# Fitting a nanobody to a Uma2 family endonuclease

How does a protein grip a surface made of a little helix, a little strand and several loops? This site mixed aromatic rings and small nonpolar side chains, which gain from being covered, with polar groups that need new partners once their water is displaced. It belonged to a Uma2 family endonuclease from Methylococcaceae, and the binder was a nanobody. Every structure and outcome here came from computation, not measurement.

The target sequence: MRLTHFLSALVFGKAIVSVQNPLQLGDLSEPEPDFTLLKPNADFYCSRHPNANDVLLLIEVADSSLSFDQNQKLRLYATHNIPEYWLMNLNDPCVEIYRQPHGDCYGEKTALRVGDSITLSQLDQITINIADIL

The starting nanobody: EVQLVESGGGLVQPGGSLRLSCAASGSISDVLEMAWYRQAPGKGRELVAGINFDDKKLYADSVKGRFTISRDNAKNTLYLQMNSLRPEDTAVYYCAFIVIRPGSDPITAYWGQGTLVTVSS

Numbering runs sequentially along each chain and follows no antibody scheme. At the start, the binder's Leu32 and Phe53 lay against a target helix. Its Glu33, Asn52, Lys56 and Leu58 gathered around the target's Phe12, while CDR3 and two framework aromatics covered the target's Phe44. Each design was made from the best one so far, which we will call the incumbent.

## 1. Positions 50, 52, 53 and 57

Introducing tryptophan in place of Gly50, leucine in place of Asn52, threonine in place of Phe53 and isoleucine in place of Lys57 brought a steep decline in predicted binding. In CDR2, Asn52 had rested on the target's Phe12, which Gly50 and Lys57 only grazed, and Phe53 had covered the target's His5 and Ala9. The variant could not be placed reliably, so no single change could be blamed.

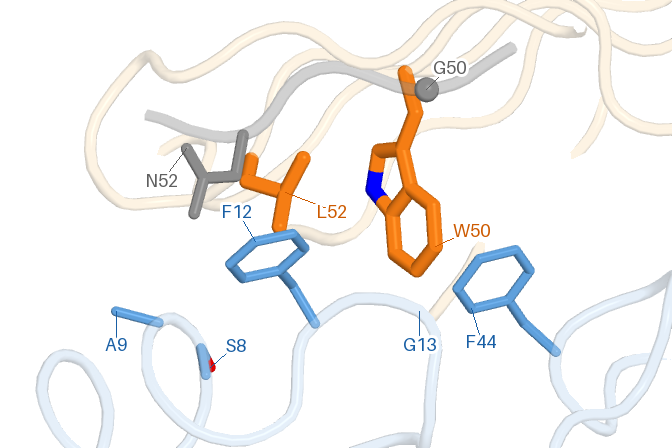
Tryptophan in place of Gly50 and leucine in place of Asn52, old side chains gray and new ones orange, with target residues including Ala9, Phe12 and Phe44 in blue. Dashes in these pictures mark polar contacts in a single prediction; the text follows the consensus of the predictions, so the two can differ.

## 2. Positions 52 and 106

After receiving methionine in place of Asn52 and serine in place of Pro106, the binder showed a predicted gain in affinity over the incumbent. Methionine, long and nonpolar, kept the contact with the target's Phe12 and also reached Ser8 and Ala9. In CDR3, serine gave up proline's packing and backbone hydrogen bond at the target's Asn21.

The whole binder shifted, bringing its Ile100 and Ile107 onto the target's Thr4 and its Arg45 onto the target's Ala42. The gain may have come from this new seating as much as from either side chain. Both changes were carried forward.

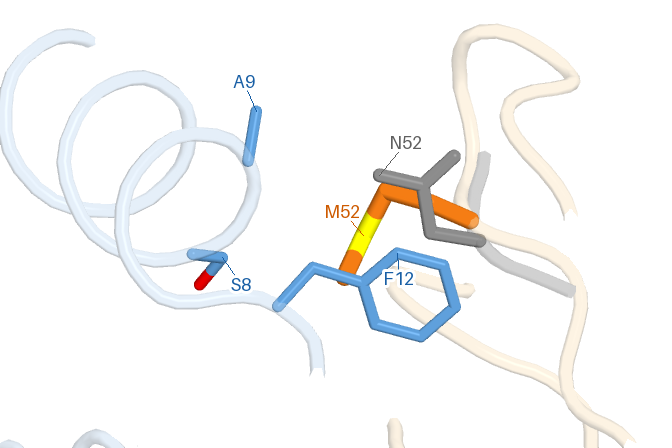
Methionine in place of Asn52, with the target's Ser8, Ala9 and Phe12.

## 3. Position 109

The predicted verdict on tyrosine in place of Ala109 was a major setback. This CDR3 alanine had set its methyl group against the target's Phe44, and with tyrosine no dependable complex emerged. Perhaps a broad, rigid ring could not fit there.

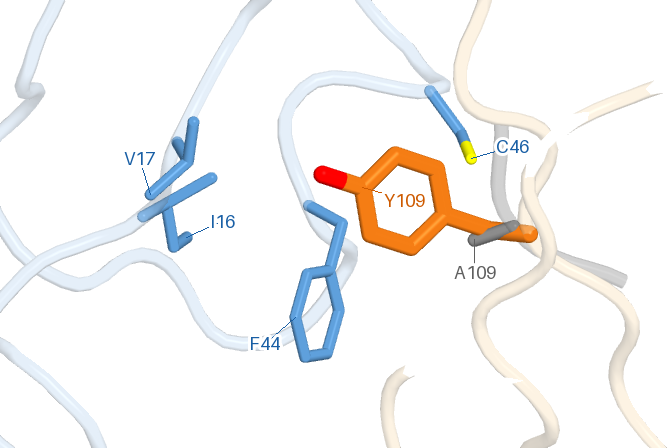
Tyrosine in place of Ala109, with the target's Ile16, Val17, Phe44 and Cys46.

## 4. Position 53

With serine in place of Phe53, the modelled interaction lost much of its strength against the incumbent. The CDR2 ring had covered His5 and Ala9, one turn apart on the target's helix. The variant's position was uncertain, but a small polar serine presumably left that patch bare.

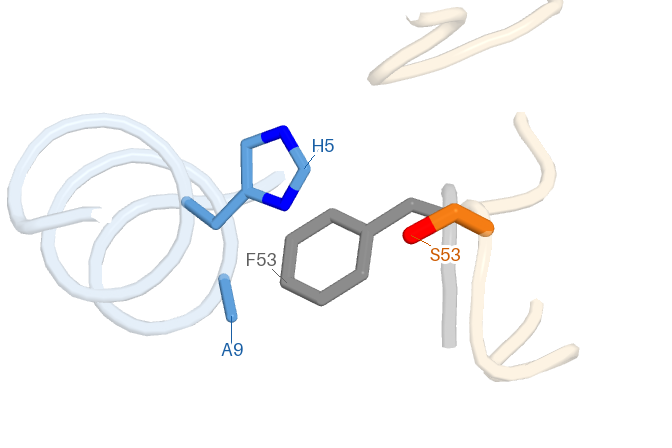
Serine in place of Phe53, with the target's His5 and Ala9.

## 5. Position 107

Introduced into the binder, glycine in place of Ile107 severely compromised the predicted affinity. This isoleucine had bridged the target's helix at Thr4 and its strand at Val17 and Val19, with a backbone hydrogen bond to Asn21. Glycine removes the side chain and loosens the backbone, and either could explain why no clear binding arrangement remained.

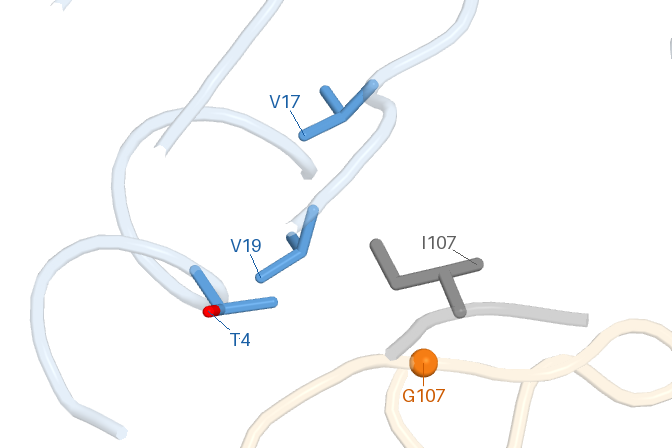
Glycine in place of Ile107, with the target's Thr4, Val17 and Val19.

## 6. Positions 53, 54, 98 and 109

When the binder took on methionine in place of Phe53, leucine in place of Asp54, and asparagine in place of both Ile98 and Ala109, its predicted engagement was greatly impaired. Asp54 had only brushed the target's Ala9, but the other changes removed the ring from the target's helix and put two amides where nonpolar groups had met its Phe44. Without a trustworthy structure, their effects could not be separated.

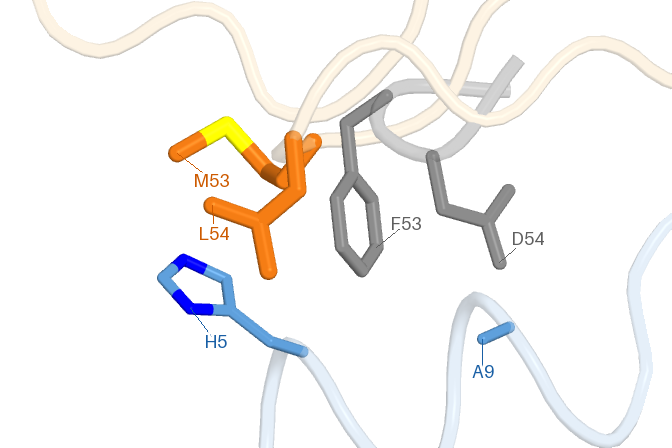
Methionine in place of Phe53 and leucine in place of Asp54, with the target's His5 and Ala9.

## 7. Positions 32, 53, 58 and 100

Introducing isoleucine in place of Leu32, lysine in place of Phe53, phenylalanine in place of Leu58 and valine in place of Ile100 produced a sharp decline in computed binding. Leu58 had touched the target's Phe12, and the other three its helix. The new contacts could not be established. Trading the ring at 53 for a charge was a plausible cause, given design 4, though it was not isolated.

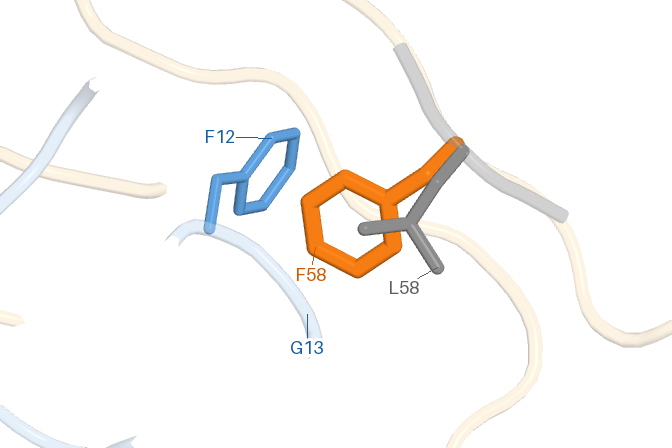
Phenylalanine in place of Leu58, laid onto the earlier design's pose, with the target's Phe12 and Gly13.

## 8. Positions 52, 58, 98 and 105

After receiving asparagine in place of Met52, isoleucine in place of Leu58, glutamine in place of Ile98 and proline in place of Asp105, the binder gained predicted affinity over the incumbent. Local contacts explained little. Position 52 gave up the target's Ser8 and Ala9, 58 stayed on its Phe12, 98 stayed on its Phe44, and 105 remained peripheral.

Elsewhere, the binder's Asp30 gained a hydrogen bond to the target's His5, and Ser106 one to the target's Val19 backbone, while Ile107 lost its bond to the target's Asn21. Proline may have steadied CDR3. All four changes were kept, so methionine at 52 had proved dispensable in this setting.

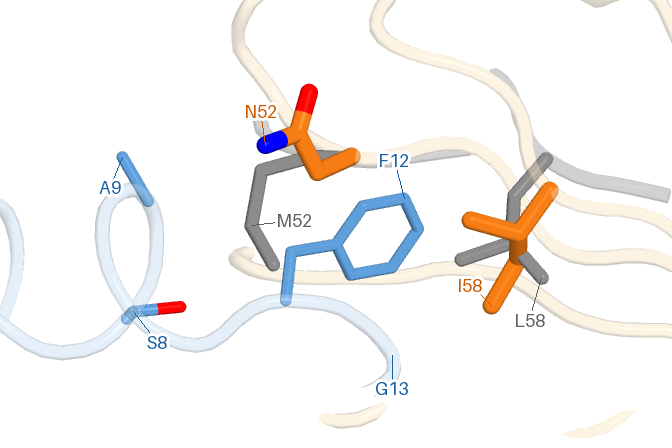
Asparagine in place of Met52 and isoleucine in place of Leu58, with the target's Ser8, Ala9, Phe12 and Gly13.

## 9. Position 107

Leucine in place of Ile107 amounted to a predicted setback. Leucine still met the target's Val17 and Val19 and regained the backbone bond to Asn21, but it missed Thr4. The hydrogen bonds from the binder's Asp30 and Ser106 also disappeared. Since the two side chains are isomers, the position of the branch seemed to matter.

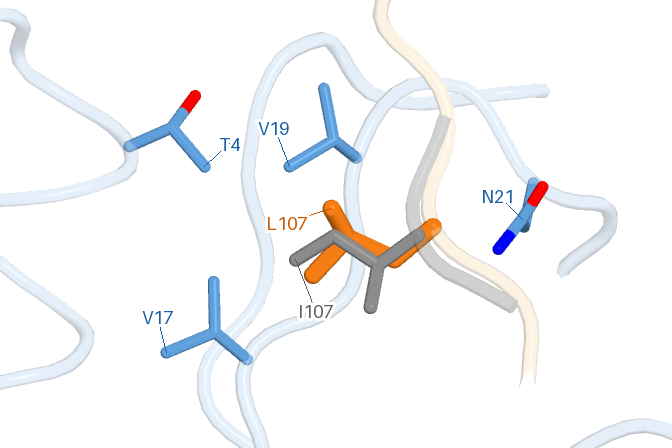
Leucine in place of Ile107, with the target's Thr4, Val17, Val19 and Asn21.

## 10. Positions 30, 56, 57 and 109

With glutamine in place of Asp30, valine in place of Lys56, phenylalanine in place of Lys57 and arginine in place of Ala109, the modelled interaction lost strength against the incumbent. Glutamine touched the target's His5 without the former hydrogen bond, valine stayed on its Phe12, and phenylalanine found no steady partner. Arginine kept the target's Phe44 and bonded to its Val17 backbone, while the binder's Ile100 left the target's Thr4. The new bond apparently did not repay the combined costs.

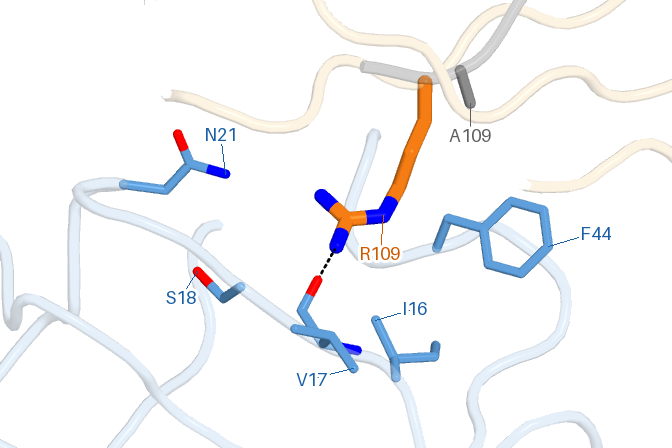
Arginine in place of Ala109, with the target's Ile16, Val17, Ser18, Asn21 and Phe44.

## 11. Position 53

Introduced into the binder, tyrosine in place of Phe53 roughly conserved the predicted affinity. The ring still covered the target's His5 and Ala9 and added a hydrogen bond to the His5 backbone, and the binder's Ser106 gained one to the target's Asn21. Such bonds replace bonds to water, which may be why they brought no clear profit. Phenylalanine stayed.

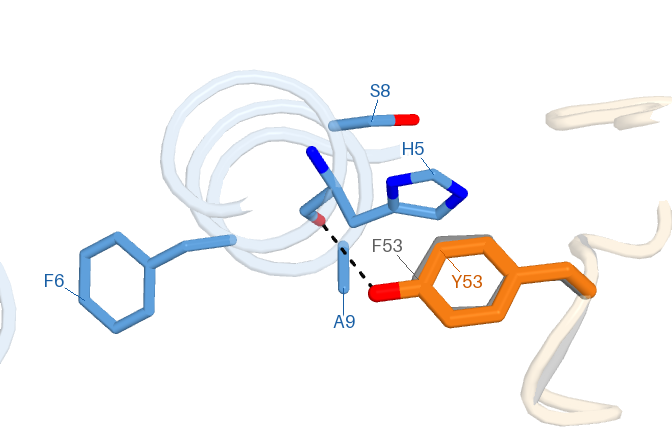
Tyrosine in place of Phe53, with the target's His5, Phe6, Ser8 and Ala9.

## 12. Position 53

When the binder took on tryptophan in place of Phe53, its expected engagement was essentially preserved. Tryptophan covered the same two target residues and formed hydrogen bonds to the target's Ser8 and His5 backbone. Three aromatics had now performed alike where serine had fared badly, suggesting that the ring itself did the work. The incumbent stood.

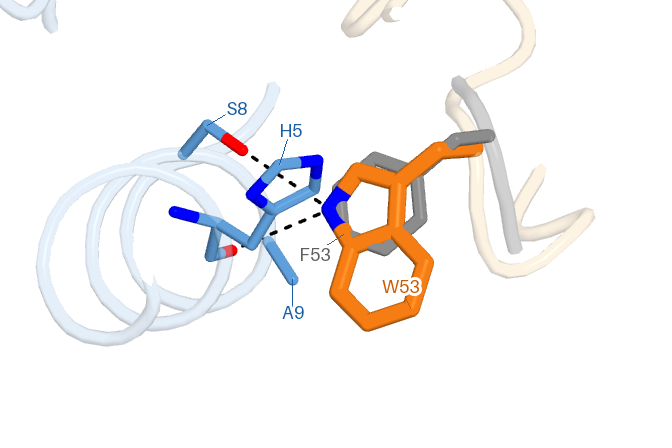
Tryptophan in place of Phe53, with the target's His5, Ser8 and Ala9.

## 13. Positions 30, 33, 100 and 107

Introducing serine in place of Asp30, aspartate in place of Glu33, phenylalanine in place of Ile100 and proline in place of Ile107 gave a large decline in predicted binding. The two CDR1 residues had engaged the target's His5 and Phe12, and the two isoleucines had between them covered its Met1, Thr4, Val17 and Val19. No reliable structure resulted. Position 107, already sensitive, was a suspect, but any of the four could have contributed.

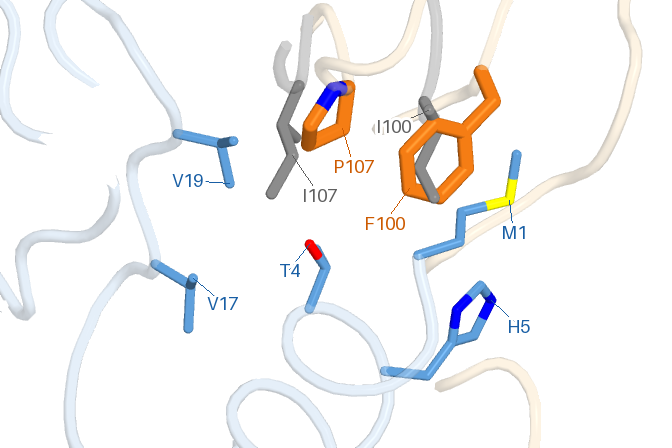
Proline in place of Ile107 and phenylalanine in place of Ile100, with the target's Met1, Thr4, His5, Val17 and Val19.

## 14. Positions 51 and 58

After receiving methionine in place of Ile51 and leucine in place of Ile58, the binder showed near parity with the incumbent in predicted affinity. Position 51 still only skimmed the target's Phe12, and leucine lay against that ring as isoleucine had. The binder's Ile107 regained its backbone bond to the target's Asn21 without evident benefit. Neither change was kept.

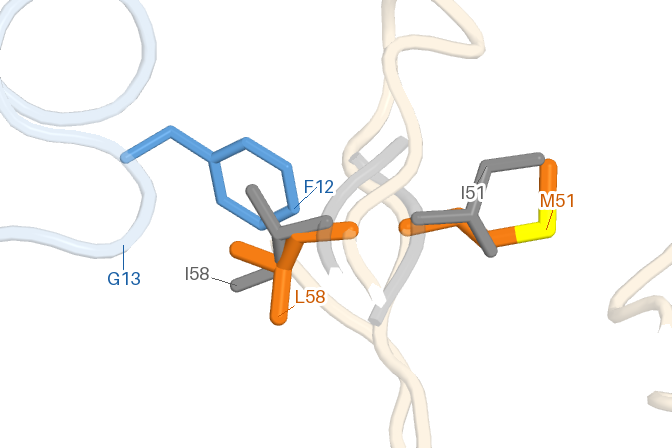
Leucine in place of Ile58 and methionine in place of Ile51, with the target's Phe12 and Gly13.

## 15. Position 107

For valine in place of Ile107, the computed result was a setback. Valine, one carbon shorter, held the target's Val19 and made the backbone bond to Asn21, but lost Thr4 and Val17. Taken with leucine, this suggested that the site needed both isoleucine's branching and its reach.

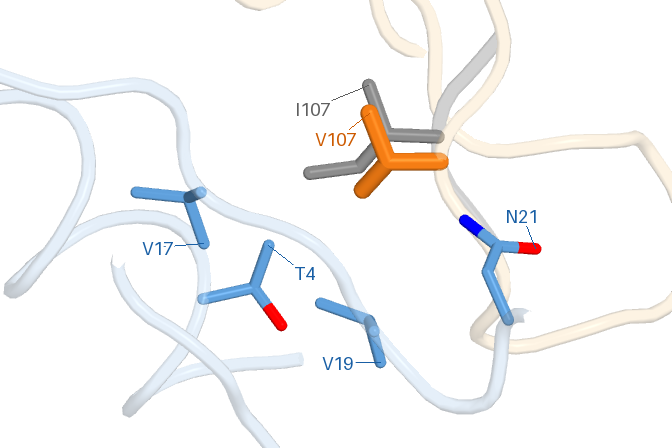
Valine in place of Ile107, with the target's Thr4, Val17, Val19 and Asn21.

## 16. Position 33

With lysine in place of Glu33, the modelled interaction was far weaker than the incumbent's. Lysine kept this CDR1 position on the target's Phe12 and also reached Phe44. The binder's Asn52 and Ile107 gained hydrogen bonds, while its Ser106 lost the one to the target's Val19. These contacts did not explain so large a drop, and the charge reversal may have been responsible.

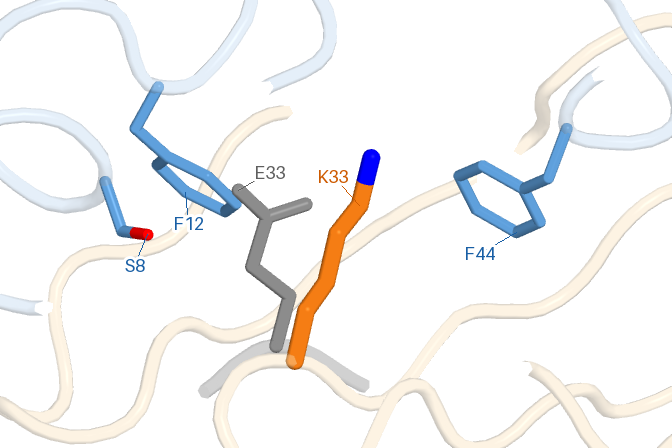
Lysine in place of Glu33, with the target's Ser8, Phe12 and Phe44.

## 17. Position 109

Introduced into the binder, proline in place of Ala109 improved the predicted affinity. Proline kept the target's Phe44 and added Cys46. The binder's Ile107 recovered its backbone bond to the target's Asn21, although Ile100 slipped off the target's Thr4. A compact nonpolar ring probably filled space that suited tyrosine poorly, and it may also have stiffened CDR3. This change was kept.

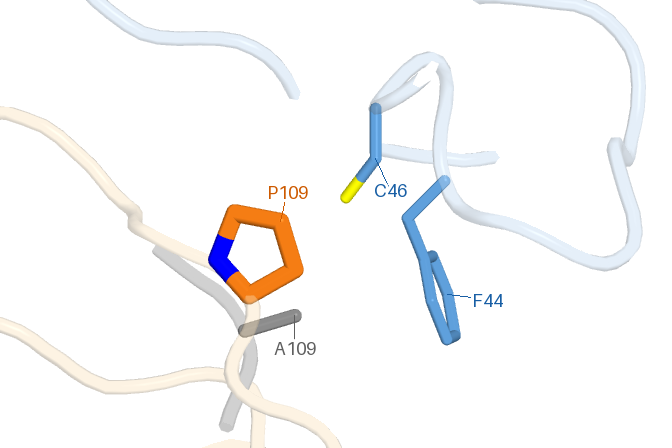
Proline in place of Ala109, with the target's Phe44 and Cys46.

## What this target wanted

Design 17 was the best overall, with a confidently modelled interface and far better predicted binding than the start. It carried isoleucine in place of Leu58, glutamine in place of Ile98, proline in place of Asp105, serine in place of Pro106 and proline in place of Ala109. Only the last was tested alone.

The final sequence: EVQLVESGGGLVQPGGSLRLSCAASGSISDVLEMAWYRQAPGKGRELVAGINFDDKKIYADSVKGRFTISRDNAKNTLYLQMNSLRPEDTAVYYCAFQVIRPGSPSITPYWGQGTLVTVSS

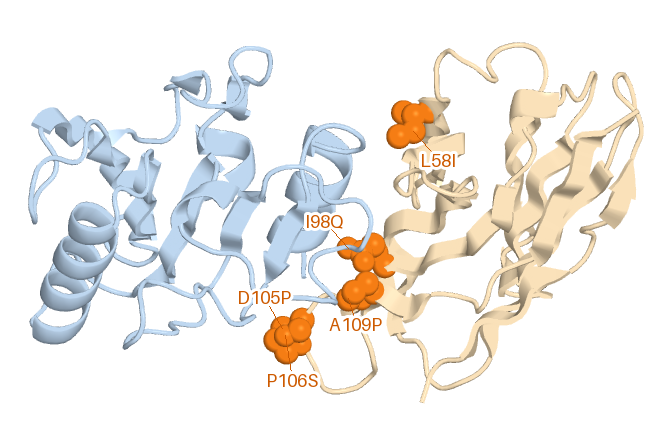
The final complex, target pale blue and binder pale orange, with side chains that differ from the start as orange spheres.

The predictions favored an aromatic ring at binder position 53, over the target's His5 and Ala9, and isoleucine at 107, spanning the target's Thr4, Val17 and Val19. At 109 they favored a compact nonpolar residue, preferably proline, which joined the binder's Tyr37, Gln98 and Trp111 around the target's Phe44. Beside the target's Phe12, they preferred glutamate to lysine at 33 and accepted either leucine or isoleucine at 58.

They argued against losing the ring at 53, shortening or reshaping 107, placing a large aromatic at 109 and reversing the charge at 33. Added hydrogen bonds did not reliably raise predicted affinity, and a close fit of nonpolar side chains appeared the better guide.